Biochemist: The target is a bacterial DM2 domain-containing protein.

Target sequence: MPTKSDTKPKAAAKPKAAPKAKDGTKVDGLHRPLQPSPELAAVVGDTPLSRSDVVSKLWEHIKANDLQNPADKREILADEKLEKVFGKPKVTMFEMNKLISPHLK

Starting minibinder: SRRIRRRYLRLILRILRRIFRRAGFPREDRREFIEYAKAFAESTEGEEDFRELLRELRRLSEESIRKGLSYDQVKELLARIFAEAFARARRQ

In silico complex, binder last:
Amino acid sequence: MPTKSDTKPKAAAKPKAAPKAKDGTKVDGLHRPLQPSPELAAVVGDTPLSRSDVVSKLWEHIKANDLQNPADKREILADEKLEKVFGKPKVTMFEMNKLISPHLK
Amino acid sequence: SRRIRRRYLRLILRILRRIFRRAGFPREDRREFIEYAKAFAESTEGEEDFRELLRELRRLSEESIRKGLSYDQVKELLARIFAEAFARARRQ
């Protein structure tokens, strides 16, 4: 925290050069529509979607099919479709988010 | 009901940001839990399910301060709160 200050308020040095200061060259990948792989498309659809929309659609699927482990609800018990995405039958909600990244191009 | 959902999401995000700041969450983790909040709001219809999530988040925020919970403890409890919220909420 930069304030050491200067200002507590002032946070800073926050200079963190904003990643985008130069804008530009690439769009923020979190918001750019990306094409799901065939495996992921079986769950979320085959049209381009932002990562945020994919995560929302995954949770709709998980809730609709009761895929949370009743003994530890942070854990997703993959159905046939999701196992093809995750490559394993059981993942945490944190692992799920990492495992879908290669499925979005 | 879309306006109600949006109002609740705003309240949820406000509490989350307070939790993140007090526990020192790194930016990637903040983004991840914001995604969970958005997914919950998009997949949840019942107003009571939103109120329950808010109640649990407020309880965590207060307990984090009172007990001096570490970042790892807060992250674990926050994940449990969202996982339980998803399990209880039904899409209508």

Structural biologist: All the structures and binding effects we discuss come from computation, not experiment.

Biochemist: What happens with S43N, E76K and A87L in the binder?

Structural biologist: Predicted binding is far weaker. Originally, Ser43 on helix 2 hydrogen-bonds to target Lys63, while on helix 4, Glu76 pairs with target Arg74 and Ala87 touches target Lys73. Reversing a charge may repel Arg74, but the variant has no reliable placement to confirm that.

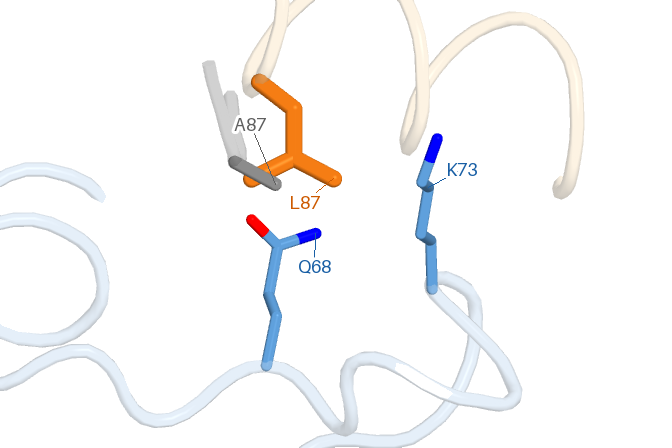
A87L near target Gln68 and Lys73, with the old side chain gray, the new one orange and target residues blue. Throughout, dashed lines are the polar contacts of just the one model drawn; the text follows the consensus of the predictions, so the two can differ.

Biochemist: What about A39L with A87E?

Structural biologist: The modelled interaction gets much weaker. Binder Ala39 sits against target Ser56 and Trp59, where leucine may be too bulky. The new pose is uncertain, though, and either substitution could be responsible.

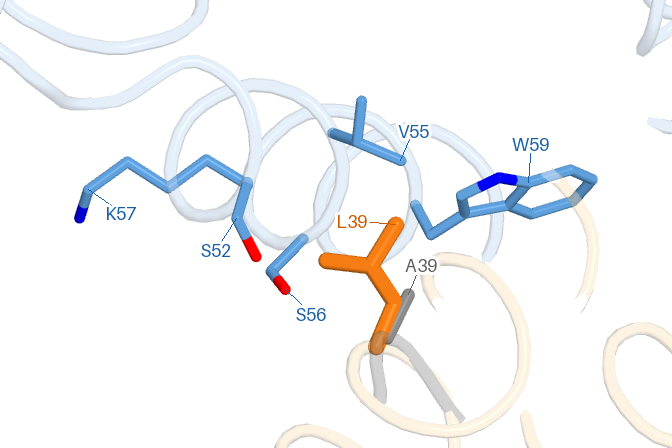
A39L, overlaid on the earlier pose, near target Val55, Ser56 and Trp59.

Biochemist: And K75Y, E84Y and F86T, all on helix 4?

Structural biologist: They are predicted to diminish binding sharply, leaving no dependable pose. Plausible costs include losing Glu84's salt bridge to target Lys73 and Phe86's aromatic packing against target Trp59. Lys75's contact with target Phe94 may also suffer.

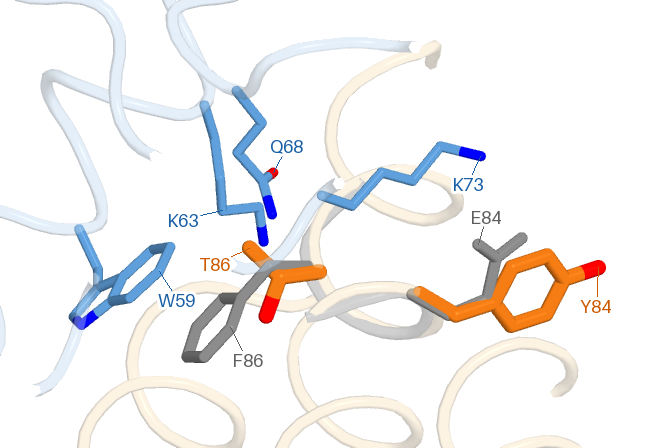
F86T and E84Y, overlaid on the earlier pose, near target Trp59 and Lys73.

Biochemist: How do E76K, A83M and F86W fare?

Structural biologist: The modelled interface deteriorates badly. Glu76's attraction to target Arg74 goes, and larger side chains must fit where Ala83 meets target Lys73 and Arg74 and Phe86 meets target Trp59. Without a trustworthy pose, crowding is only a guess.

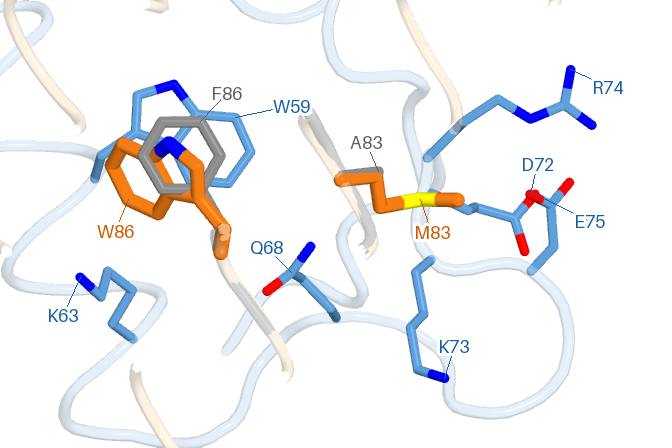
F86W and A83M, overlaid on the earlier pose, near target Trp59, Lys73 and Arg74.

Biochemist: What do A79Y and E84Q do?

Structural biologist: Predicted binding is much weaker, so the starting design remains the current lead. Ala79 nestles against target Arg74 and Phe94, perhaps leaving no room for tyrosine, and glutamine cannot keep the salt bridge to target Lys73. How this variant docks is unclear.

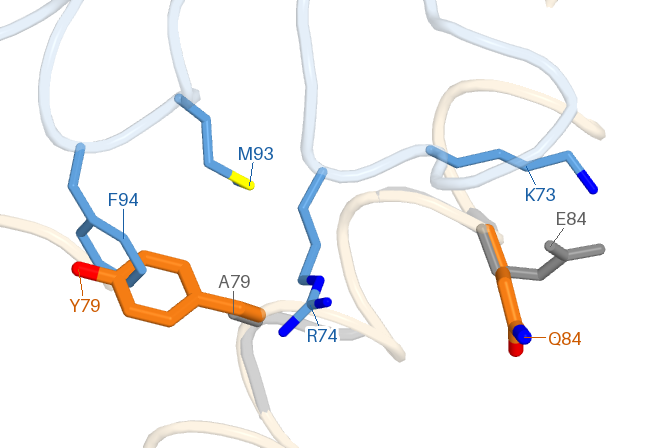
A79Y and E84Q, overlaid on the earlier pose, near target Lys73, Arg74 and Phe94.

Biochemist: What about K38E and S43L on helix 2?

Structural biologist: The modelled interaction gets far stronger, and both are carried forward. Lys38 only grazes the target, whereas Glu38 hydrogen-bonds to its Ser52. Leu43 trades serine's hydrogen bonds to target Lys63 for packing against target Trp59 and Glu60. Covering that aromatic ring with a nonpolar side chain probably helps, though neither substitution is tested alone.

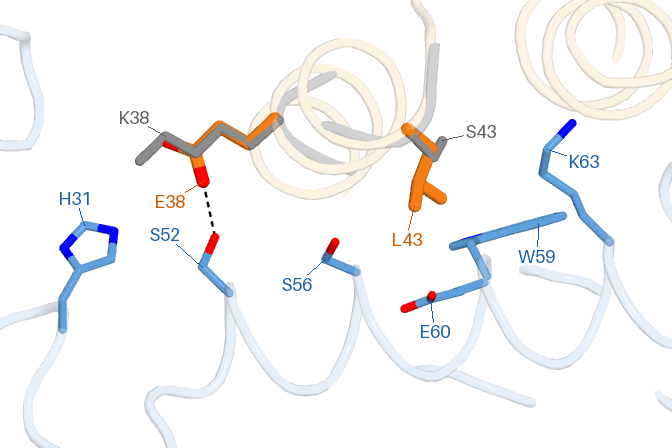
S43L and K38E near target Ser52, Trp59 and Glu60, with the old binder overlaid on the new pose.

Biochemist: And F33W, on the same helix?

Structural biologist: Predicted binding is weaker than the current lead's. Phe33 rests against target Phe94, and tryptophan keeps that contact while also reaching target Met93, so the contacts don't explain the loss.

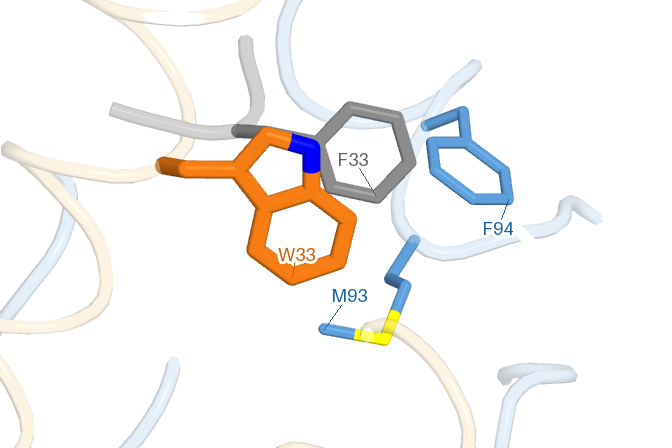
F33W beside target Met93 and Phe94.

Biochemist: What comes of E32M, E42R and E45G?

Structural biologist: The modelled interface improves, making this the current lead. On helix 2, Met32 gives up glutamate's salt bridge to target Lys98, keeps contact with target Asn97 and adds nonpolar packing against target Phe94. Glu42 merely brushes target Ser56, while Arg42 lies against it and forms a salt bridge with target Asp53. Loop position 45 has no lasting contact either way. Both packing and charge pairing may contribute.

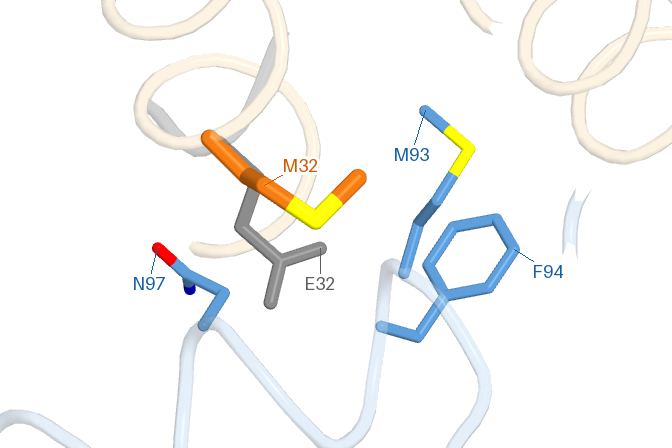
E32M near target Phe94 and Asn97, with the old binder overlaid on the new pose.

Biochemist: How about R42I, L43F and F86G?

Structural biologist: Together they are predicted to diminish binding greatly. Ile42 touches target Asp53 but cannot pair with its charge, and Gly86 loses the packing against target Trp59 and a backbone hydrogen bond to target Lys63. Phe43 keeps leucine's partners and reaches Lys63 too, which apparently doesn't compensate.

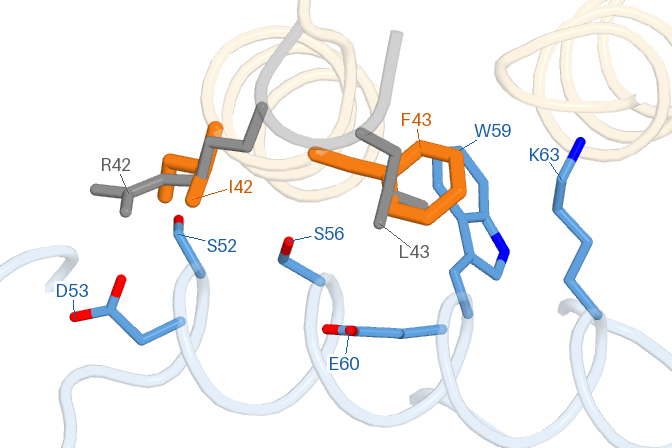
R42I and L43F near target Asp53, Trp59, Glu60 and Lys63.

Biochemist: What does F82L do on helix 4?

Structural biologist: Predicted binding is about the same, so it isn't kept. Either side chain only skims target Met93, suggesting that little depends on this contact.

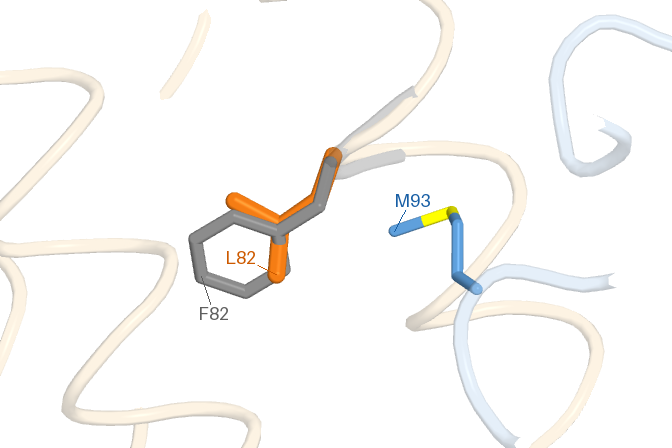
F82L near target Met93.

Biochemist: And D29F, E84W and R91L?

Structural biologist: The modelled interaction hardly changes, and the current lead stays. Phe29 and the loop's Leu91 turn glancing contacts into packing against target Phe94 and Lys63, respectively, while Trp84 loses the salt bridge and packing with target Lys73. Gains and losses may cancel.

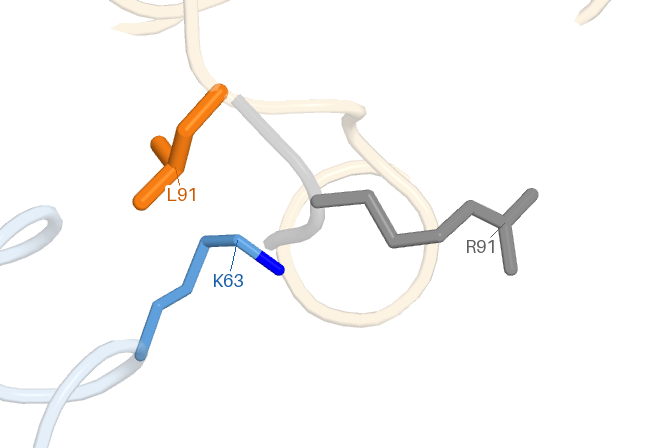
R91L near target Lys63, with the old binder overlaid on the new pose.

Biochemist: What if E84W comes with R17N and K75A?

Structural biologist: Predicted binding holds roughly steady, and none is adopted. Position 17 on helix 1 has no stable target contact, Ala75 largely lets go of target Phe94, and Trp84 touches target Lys73 without a salt bridge. That bridge seems dispensable in this background.

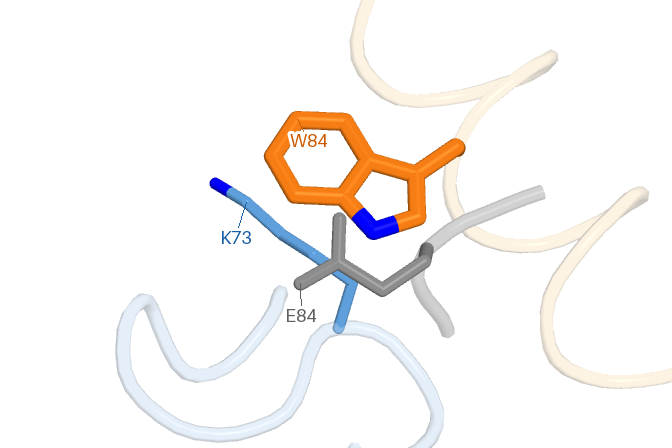
E84W beside target Lys73.

Biochemist: What about E35L on helix 2?

Structural biologist: It is predicted to boost binding and joins the current lead. Glu35 forms a salt bridge with target Arg51; leucine still lies against that arginine and also reaches target Leu30, Ser52 and Val55. Filling this partly nonpolar patch appears to be worth more than the charge pair.

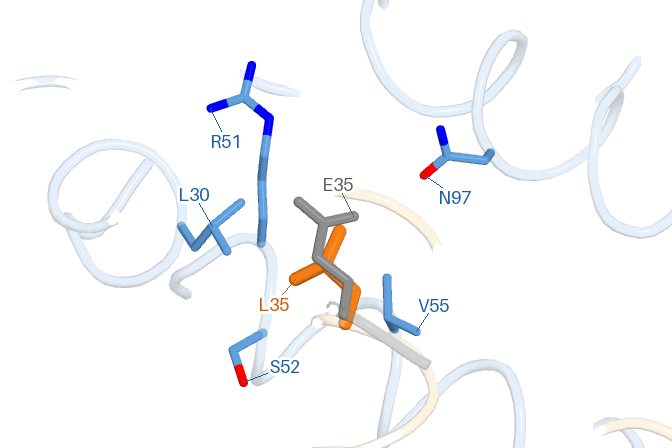
E35L among target Leu30, Arg51, Ser52 and Val55.

Biochemist: How do nearby E28Q, D29T and I34E fare?

Structural biologist: The modelled interaction is essentially unchanged, so they aren't kept. Their respective contacts with target Lys98, Phe94 and Leu30 fade or vanish, suggesting that these are peripheral.

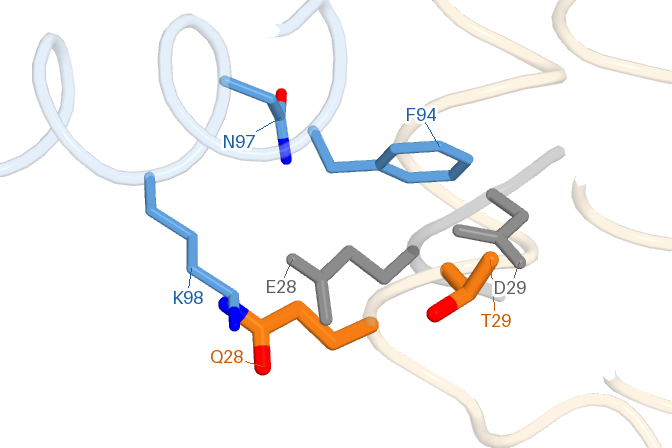
E28Q and D29T near target Phe94, Asn97 and Lys98.

Biochemist: And M32W with F86V?

Structural biologist: The modelled interface deteriorates. Trp32 keeps target Asn97 but loses target Phe94. Val86 still touches target Trp59, though binder Tyr36 no longer does. Poorer coverage of those target aromatics may be the cause, but I can't separate the substitutions.

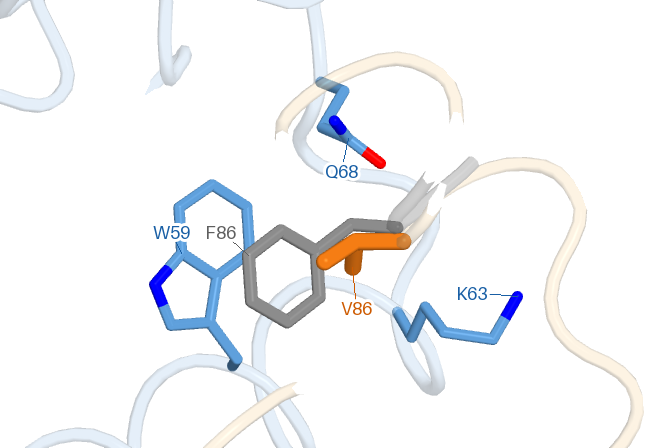
F86V near target Trp59, Lys63 and Gln68.

Biochemist: What does E28W do?

Structural biologist: Predicted binding stays much the same, and so the current lead stands. Tryptophan keeps the contact with target Lys98 and adds target Asn97, while binder Asp29 loses target Phe94. Extra bulk here seems to offer little.

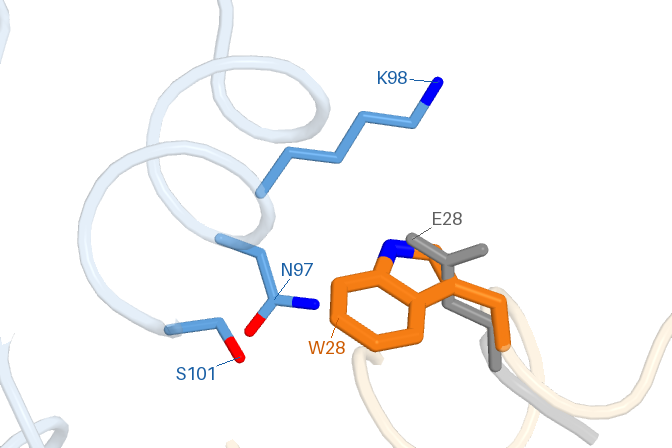
E28W near target Asn97 and Lys98.

Biochemist: Which design is best overall?

Structural biologist: The one carrying E32M, E35L, K38E, E42R, S43L and E45G. Its predicted binding is far stronger than the starting design's, and its interface is modelled with confidence.

Final sequence: SRRIRRRYLRLILRILRRIFRRAGFPREDRRMFILYAEAFARLTGGEEDFRELLRELRRLSEESIRKGLSYDQVKELLARIFAEAFARARRQ

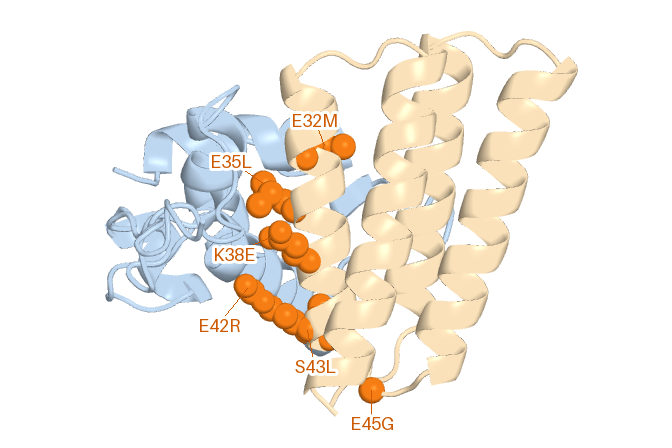
The final complex, with the target pale blue, the binder pale orange and side chains that differ from the start as orange spheres.

Biochemist: So what does this target want from a binder?

Structural biologist: The predictions favor nonpolar side chains along binder helix 2: Met32 against target Phe94, Leu35 against target Leu30 and Val55, and Leu43 against target Trp59. Beside them they favor polar partners, with Glu38 hydrogen-bonding to target His31 and Ser52, and Arg42 pairing with target Asp53. Of these, only Leu35's benefit is isolated. Binder Tyr36, never varied, packs against target Val55, Trp59, Met93 and Met96.

They also favor keeping binder Phe33 against target Phe94, Phe86 against target Trp59, and Glu76 opposite target Arg74. They argue against tryptophan at binder position 33 and, more tentatively because the substitutions come in groups, against tryptophan at 32, lysine at 76, or larger replacements for the alanines at 39, 79, 83 and 87.